The target is a bacterial ChrR-like cupin domain-containing protein.

Target sequence: MRMEPTPKFMAVNTSKIEWRDGAKLLGHPPGVQVKIIAEGSDEISERVDKLVKFPSGYVEPRHSHEYFHSTLVLEGEMHVAGKILRPGDYVYGGTEPHGPYHYPVGCMVYSAGRSKKMDQIHKREK

Starting binder sequence: VEEIEDARMIIRPKDHPDFYLIIRVRIIFNPETGELEVLPANPDHGVLTEEEVEEVLRKAARAAIGERDSPEPVRKRIRVGGREFDVTVIWQ

A model of the two together, with the target as the first chain:
């Protein structure tokens, strides 16, 4: 199914978006909840903007993926690379392996993900 | 007639339980002939060789394609060479 076009403009109260299972929707390790804020494609890329909530004591293993994410901590703590990131702190995750992440007191983040479009990545040869 | 199935595959090598890889794939499948091709975007991660990734994705696609209408994640165990992988397929 082709991804819908990205809205040209939107404003939303995220408190009205339901938390959903991140493992089922996006392949996160079990126990992560997500709110999908904006999702779609434009002429050059596909995007998923989301809130992600990690429960207290959670560990996210080292991983890589084809999206890169710009992430801002909103609540709690994110422990990674010997650092403790708190509300207002930022982390960027590209396609190189990154993590592990520890969330001993839990954490909520805003994450803006971008990737190339499927049609432009996976063109079939004639 | 060929079918195009887009999926997200989560690959967990059994010999590296502290690592996983997420790859978006396009599967081209002909249900009449059984022919199947997988078109990966393949980032460099250093845990699997390019050939290993390609073979894991192809075997996972073959194993999961019959469940392409499932709204739930599909889980398969894949062996390539002497290595085993747990692969979760999420159809898009």
């Amino acid at each position: 199914m082709r991804m819908e076009p990205t809205p040209k403009f939107m404003a939303v109260n995220t408190s009205k978006i339901e938390w959903r299972d991140g493992a089922k929707l996006l392949g996160h390790p079990p126990g992560v909840q997500v709110k999908i804020i904006a999702e779609g494609s434009d002429e050059i890329s596909e995007r998923v903007d989301k809130l992600v909530k990690f429960p207290s004591g959670y560990v996210e293993p080292r991983h890589s993926h084809e999206y890169f994410h710009s992430t801002l901590v909103l609540e709690g703590e994110m422990h990674v690379a010997g650092k403790i990131l708190r509300p207002g702190d930022y982390v960027y995750g590209g396609t190189e392996p990154h993590g592990p992440y520890h969330y001993p007191v839990g954490c909520m983040v805003y994450s803006a993900g971008r990737s190339k479009k499927m049609d432009q990545i996976h063109k079939r040869e004639k | 007639v060929e079918e195009i199935e887009d999926a997200r595959m989560i690959i967990r090598p059994k010999d590296h339980p502290d690592f996983y890889l997420i790859i978006r794939v396009r599967i081209i499948f002909n249900p009449e002939t059984g022919e199947l091709e997988v078109l990966p975007a393949n980032p460099d991660h250093g845990v699997l060789t390019e050939e290993e990734v390609e073979e894991v994705l192809r075997k996972a696609a073959r194993a999961a394609i019959g469940e392409r209408d499932s709204p739930e994640p599909v889980r398969k165990r894949i062996r390539v060479g002497g290595r085993e992988f747990d692969v979760t397929v999420i159809w898009q």

All structures and binding outcomes here are computed, not measured.

## Mutant 1: D18V

Problem: After D18V, does the binder attach to the target better than before?

Solution: No, it is predicted to attach less well, so the starting sequence remains the working design. The binder's Asp18 sits in a loop, sharing a backbone hydrogen bond with target Arg62. Valine could in principle make that bond too, but the mutant cannot be placed reliably on the target, leaving the cause unclear.

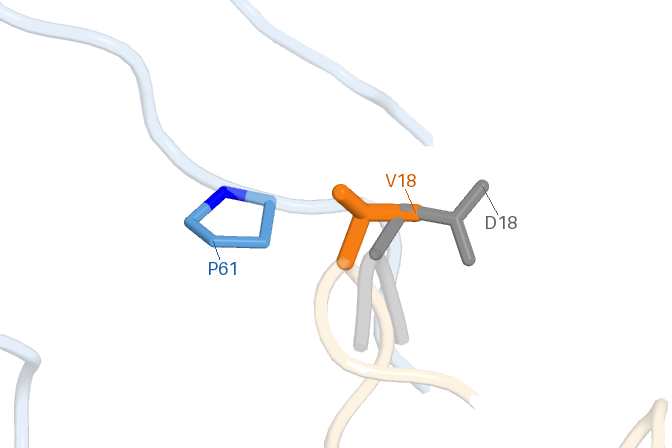
D18V near target Pro61, with the old side chain in gray, the new one in orange and the target in blue. Only one of the repeated predictions is pictured each time, with dashes for its possible hydrogen bonds; the discussion ignores those that don't recur across predictions.

## Mutant 2: Y20Q

Problem: Is Y20Q a stronger or weaker binder than the working design?

Solution: Weaker, by prediction. Tyr20, on the binder's second strand, rests against target Pro29, Pro61 and His63 while its backbone pairs with target Arg62 and Ser64. The mutant's binding position is uncertain, but a flexible amide is plausibly a poor substitute for an aromatic face among those rings.

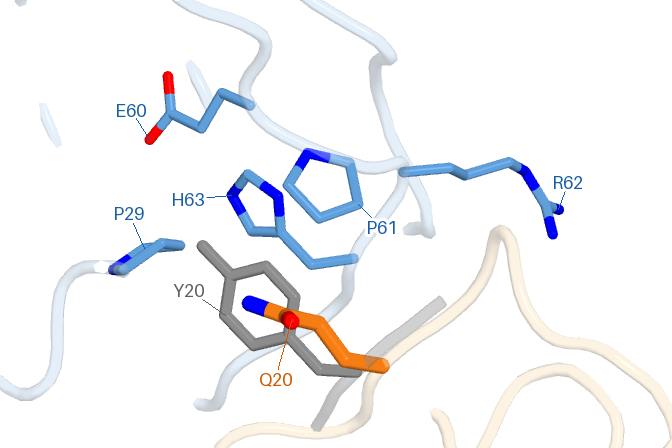
Y20Q beside target Pro29, Pro61 and His63.

## Mutant 3: P43A

Problem: Does P43A improve binding to the target?

Solution: No, it is computed to be roughly neutral and is not kept. Proline and alanine both touch target Glu66 from this binder loop, suggesting that the contact does not need the proline ring.

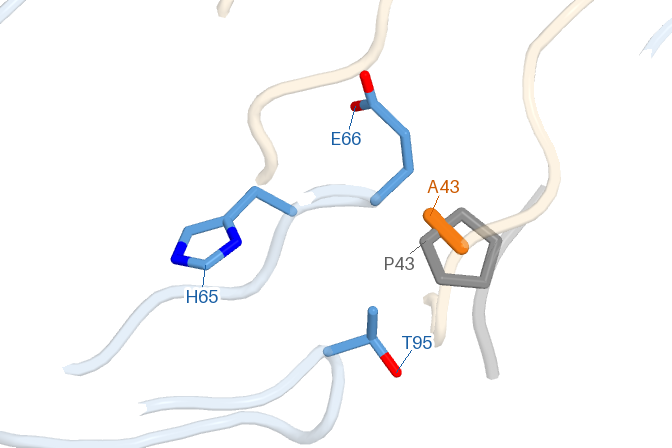
P43A near target His65, Glu66 and Thr95.

## Mutant 4: I10V

Problem: Is binding enhanced by I10V?

Solution: Yes, predicted binding is enhanced, and I10V enters the working design. Valine preserves the first strand's contact with target Gly27, which the binder's Ile22 now reaches too. Meanwhile, binder Glu2 loses its salt bridge to target Arg124, and binder Asp6 leaves target Met118. Trimming a methyl group may let the binder settle more comfortably against the glycine.

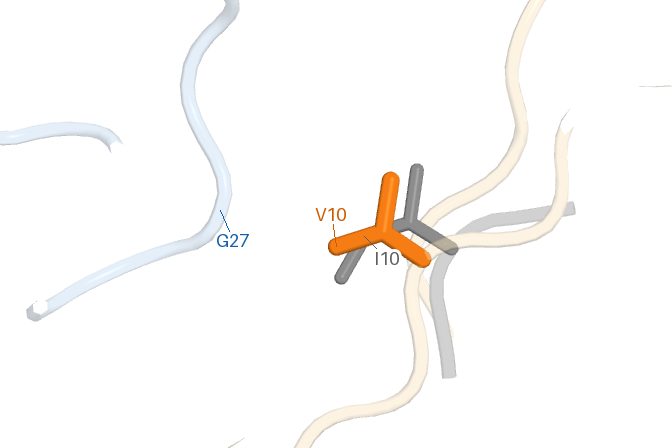
I10V next to target Gly27.

## Mutant 5: I22N

Problem: Imagine a binder that differs from the working design only by I22N. How would its affinity compare?

Solution: Its predicted affinity is much higher, and I22N is carried forward. Like isoleucine, this second-strand asparagine touches target Gly27 and pairs with the backbone of target Ser64. It also hydrogen-bonds to the backbone of target Leu26 and Gly27, and binder Arg8 gains a salt bridge to target Glu66.

Binder Arg24 gives up contacts with target Tyr67 and Ser115. The trade probably pays because an amide can satisfy polar backbone groups that a hydrocarbon can only cover.

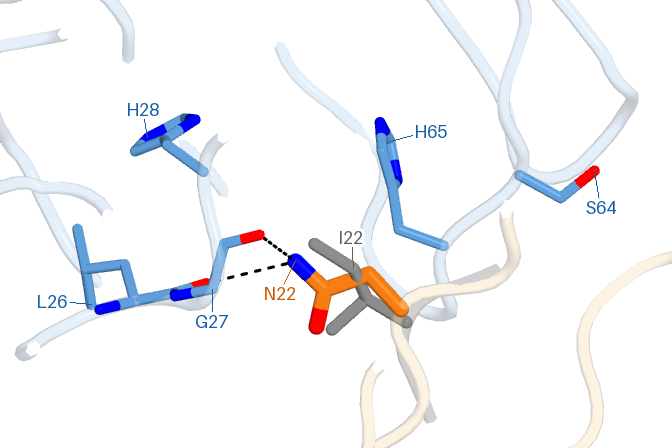
I22N among target Leu26, Gly27 and Ser64.

## Mutant 6: F19H

Problem: Any binding benefit from F19H?

Solution: None, it is a predicted liability. Phe19, on the binder's second strand, lies against target Arg62, His63 and Pro97. Histidine loses the contact with target His63, so its smaller, more polar ring may cover this patch less well.

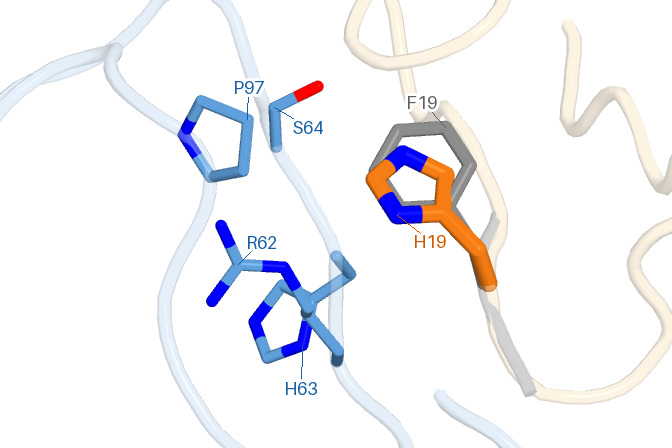
F19H beside target Arg62, His63 and Pro97.

## Mutant 7: D44K

Problem: Does the binder attach better after D44K?

Solution: No, it is expected to attach about as before, and aspartate stays. The binder's loop residue Asp44 hydrogen-bonds through its backbone to target Ser64 and Thr95 and leans on target Glu96 and Pro97. Lysine only grazes the first two. Contacts gained elsewhere may compensate, including a backbone bond between binder Asp18 and target Arg62.

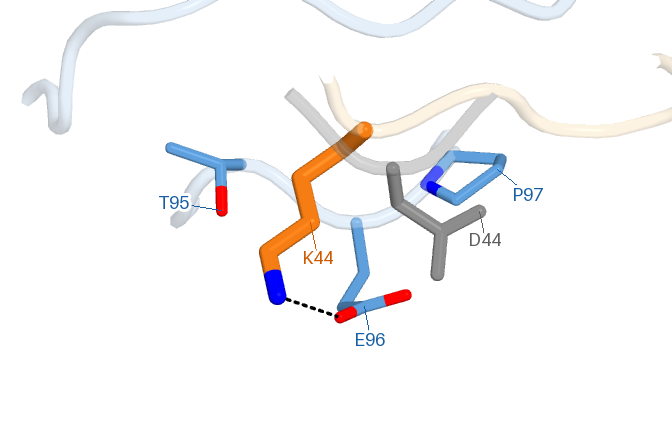
D44K near target Thr95, Glu96 and Pro97.

## Mutant 8: N30D

Problem: Is N30D a stronger or weaker binder than the working design?

Solution: Neither, it is modelled as about on par and is set aside. Neither residue makes lasting contact with the target from this second-strand position, which probably explains why the added charge matters little.

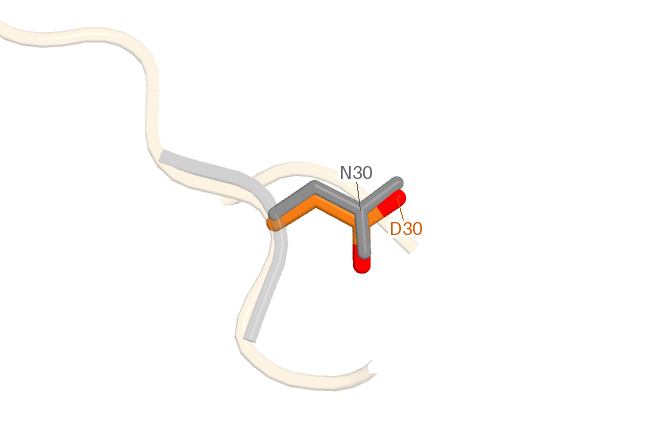
N30D, with no target residue close enough to draw.

## Mutant 9: E37F

Problem: Does E37F improve binding?

Solution: No, the prediction is roughly neutral, so glutamate remains. Position 37, on the binder's third strand, has no stable target contact before or after. The aromatic ring apparently finds nothing to settle against.

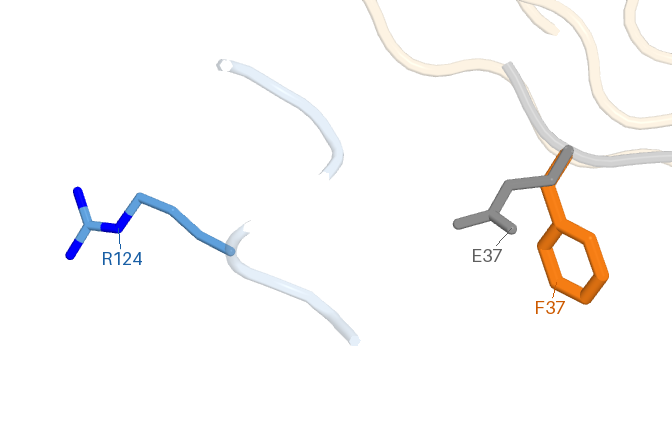
E37F with target Arg124.

## Mutant 10: N22L

Problem: Is binding enhanced by N22L?

Solution: No, predicted binding is diminished. Leucine touches target Gly27 and His65 and keeps the strand pairing with target Ser64, but the hydrogen bonds to the backbone of target Leu26 and Gly27 disappear. So does the salt bridge from binder Arg8 to target Glu66. As with isoleucine, hydrophobic contact seems unable to replace these polar interactions.

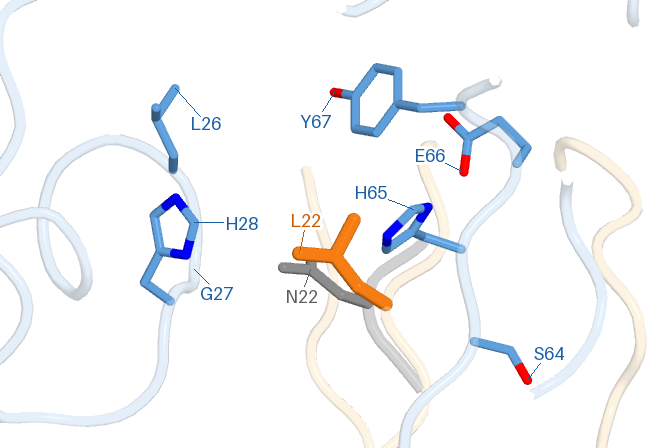
N22L among target Leu26, Gly27, Ser64 and His65.

## Mutant 11: F19Y+P43A

Problem: Imagine changing the working design only by F19Y+P43A. How would its affinity compare?

Solution: Computed affinity is higher, and both substitutions are kept. Binder Tyr19 stays against target His63 and trades contacts with target Arg62 and Pro97 for packing and a hydrogen bond with target Ser64. Binder Ala43 keeps touching target His65 but leaves target Glu66. Nearby, binder Leu21 and Ile23 gain contacts with target Ser64 and His65, respectively.

Since P43A alone is neutral in the starting design, the tyrosine hydroxyl is a tempting explanation, but neither substitution is tested alone in this background.

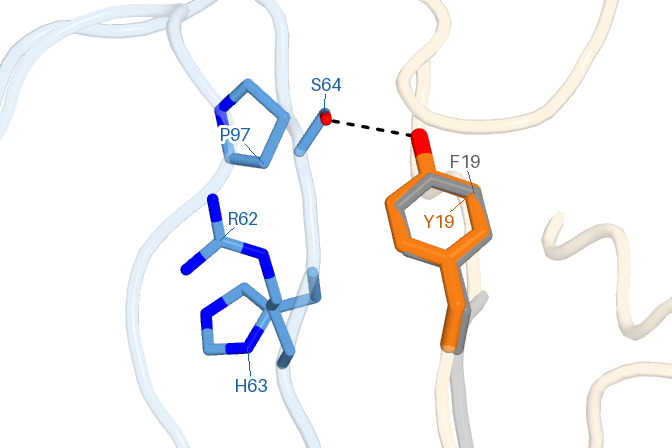
F19Y beside target Arg62, His63, Ser64 and Pro97.

## Mutant 12: R8E+A41D

Problem: Any binding benefit from R8E+A41D?

Solution: None, the pair is a large predicted liability. Arg8, on the binder's first strand, touches target Leu26 and forms a salt bridge with target Glu66, whereas glutamate hydrogen-bonds to target Tyr67. In a binder loop, Asp41 puts a negative charge beside that same Glu66, where alanine makes an uncharged contact. Binder Asn22 also loses its bond to target Leu26.

Swapping attraction for repulsion around an acidic residue is a likely cause, though the two substitutions' shares cannot be separated.

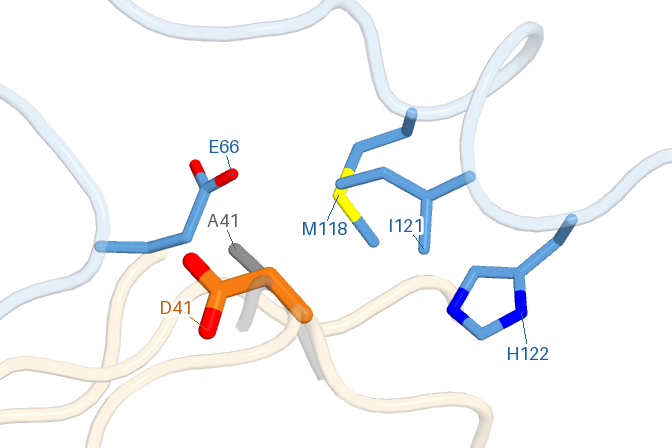
A41D near target Glu66, Met118, Ile121 and His122.

## Mutant 13: R24I

Problem: With R24I, does the binder attach better than before?

Solution: No, it is predicted to attach less well. Isoleucine at this second-strand position retains the backbone hydrogen bond to target Glu66 and still lies against target Glu66 and Met118. It cannot reproduce arginine's salt bridge with target Glu46, suggesting that the positive charge matters here.

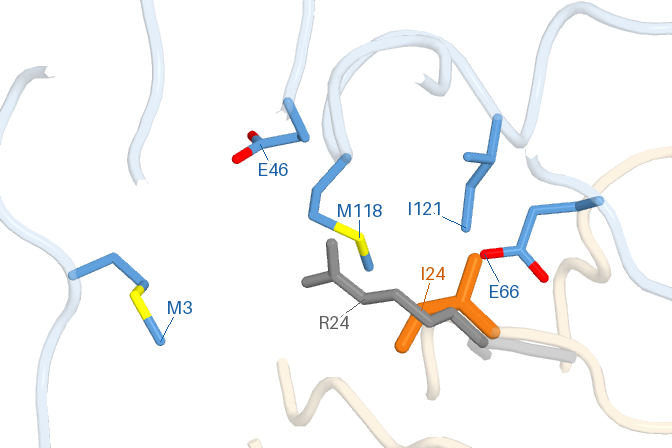
R24I among target Glu46, Glu66 and Met118.

## Mutant 14: Y19F+N22I

Problem: Is Y19F+N22I a stronger or weaker binder than the working design?

Solution: Far weaker, by prediction. Restoring both starting residues removes the hydrogen bond from binder Tyr19 to target Ser64 and those from binder Asn22 to target Leu26 and Gly27. Binder Arg8 also loses its salt bridge, and binder Ile23 and Ala43 leave target His65. The polar side chains may together help seat the surrounding interface.

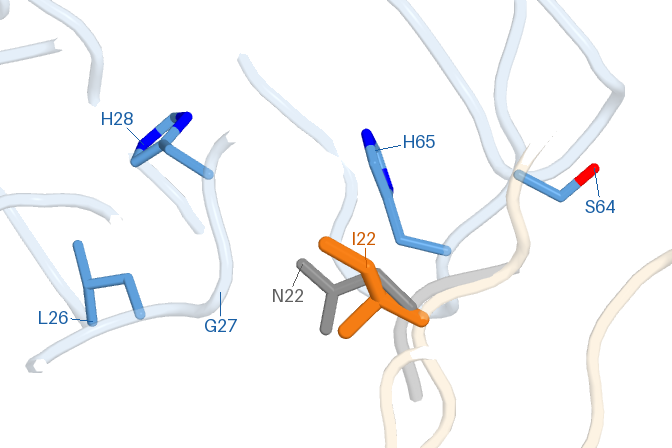
The N22I substitution of this pair, with target Leu26, Gly27 and Ser64.

## Mutant 15: Y20Q+D44R

Problem: Does Y20Q+D44R improve binding?

Solution: No, it makes modelled binding much worse. Binder Gln20 keeps the backbone pairing with target Arg62 and Ser64 but loses tyrosine's contacts with target Pro29, Pro61 and His63. Binder Arg44 retains the loop's backbone bonds, leaves target Pro97 and adds a salt bridge to target Glu96. Lost aromatic packing would fit the result for Y20Q alone, although D44R may contribute.

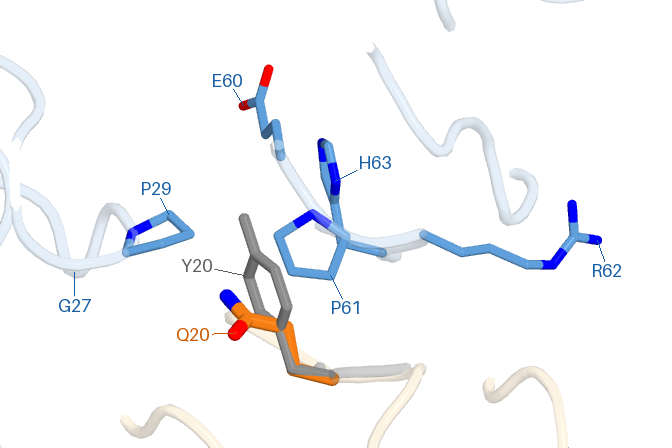
The Y20Q substitution of this pair, with target Pro29, Pro61 and His63.

## Mutant 16: L21K

Problem: Is binding enhanced by L21K?

Solution: No, it is computed to be diminished. Leu21, on the binder's second strand, rests on target Ser64. Lysine only brushes that serine, and binder Tyr19 stops packing against it too. Leucine may offer support that a flexible, charged side chain does not.

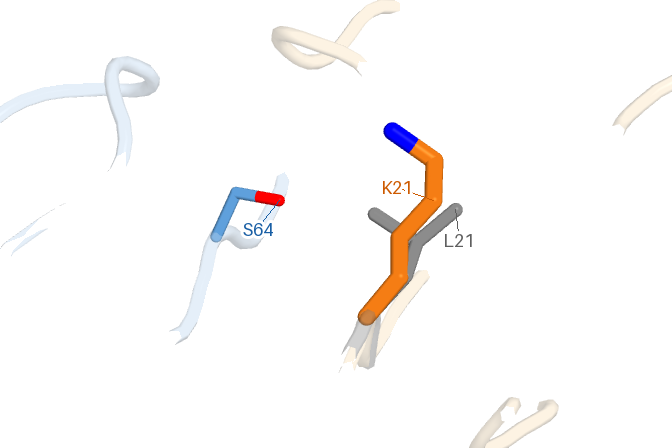
L21K next to target Ser64.

## Mutant 17: N22I+E37Y

Problem: Imagine the working design with only N22I+E37Y added. How would its affinity compare?

Solution: Expected affinity is much lower. Binder Ile22 still touches target Gly27, but the hydrogen bonds to target Leu26 and Gly27 vanish again, along with binder Arg8's salt bridge. Binder Tyr37, like the glutamate it replaces, finds no lasting partner. Given the large effect of I22N alone, the loss of asparagine is the likely cause.

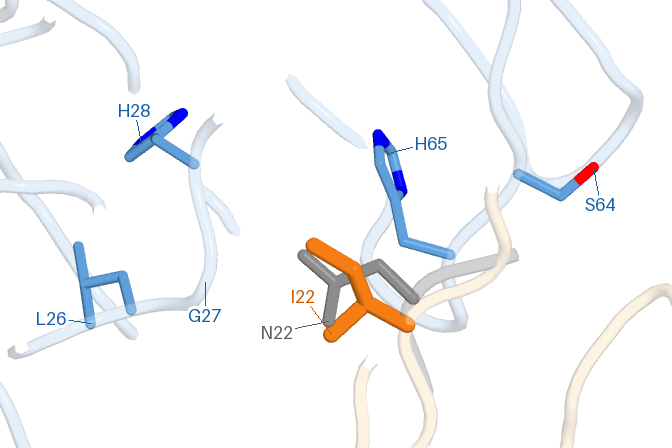
N22I beside target Leu26, Gly27, Ser64 and His65.

## Mutant 18: Y19N

Problem: Any binding benefit from Y19N?

Solution: None, it is predicted to do harm. Binder Tyr19 contacts target His63 and hydrogen-bonds to target Ser64, while asparagine merely skims target Arg62. A polar group here apparently needs the reach and surface of a large ring.

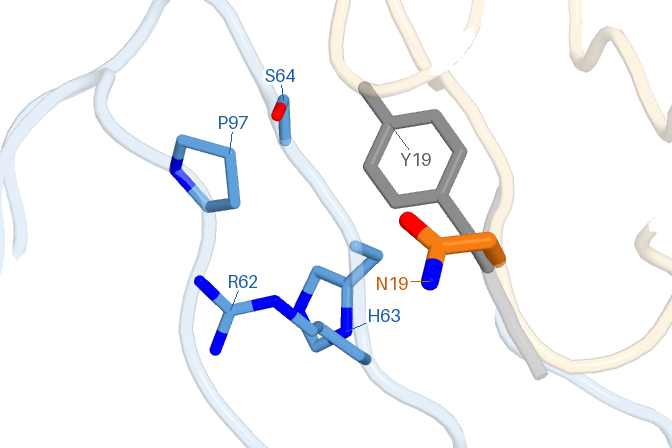
Y19N near target Arg62, His63 and Ser64.

## Mutant 19: E37D

Problem: Does the binder attach better after E37D?

Solution: No, it is predicted to attach about as before, and the working design is unchanged. Neither acid holds a steady target contact, in keeping with the neutral result for phenylalanine at this third-strand position.

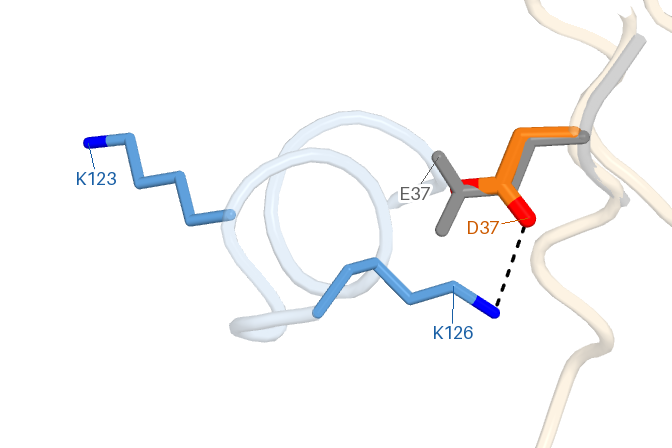
E37D with target Lys123 and Lys126.

## What this target wants

The best design overall carries I10V+F19Y+I22N+P43A. It has a confidently modelled interface and is predicted to bind far better than the starting binder.

Final sequence: VEEIEDARMVIRPKDHPDYYLNIRVRIIFNPETGELEVLPANADHGVLTEEEVEEVLRKAARAAIGERDSPEPVRKRIRVGGREFDVTVIWQ

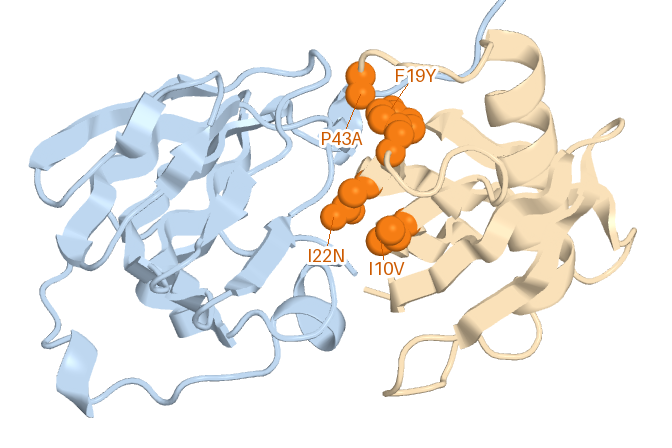
The final complex, with the target in pale blue, the binder in pale orange and the substituted side chains as orange spheres.

The predictions favor a binder whose second strand pairs with the backbone of target Arg62 and Ser64. The clearest side-chain preference is for asparagine at binder position 22, where it hydrogen-bonds to the backbone of target Leu26 and Gly27. Binder position 20 favors an aromatic ring against target Pro29, Pro61 and His63. Binder position 19 favors a large ring too, with tyrosine doing best when accompanied by Ala43. Leucine suits binder position 21, and a compact valine suits position 10.

Charge appears to matter near the target's acids, with binder Arg24 pairing with target Glu46 and binder Arg8 with target Glu66. Binder positions 30, 37, 43 and 44 tolerate the single substitutions tried, without predicted gain.

On the binder, the predictions argue against isoleucine or leucine at 22, smaller polar residues at 19 or 20, lysine at 21, losing the charge at 24, and acids at 8 and 41 together. Valine at 18 is also disfavored, for reasons the contacts do not reveal.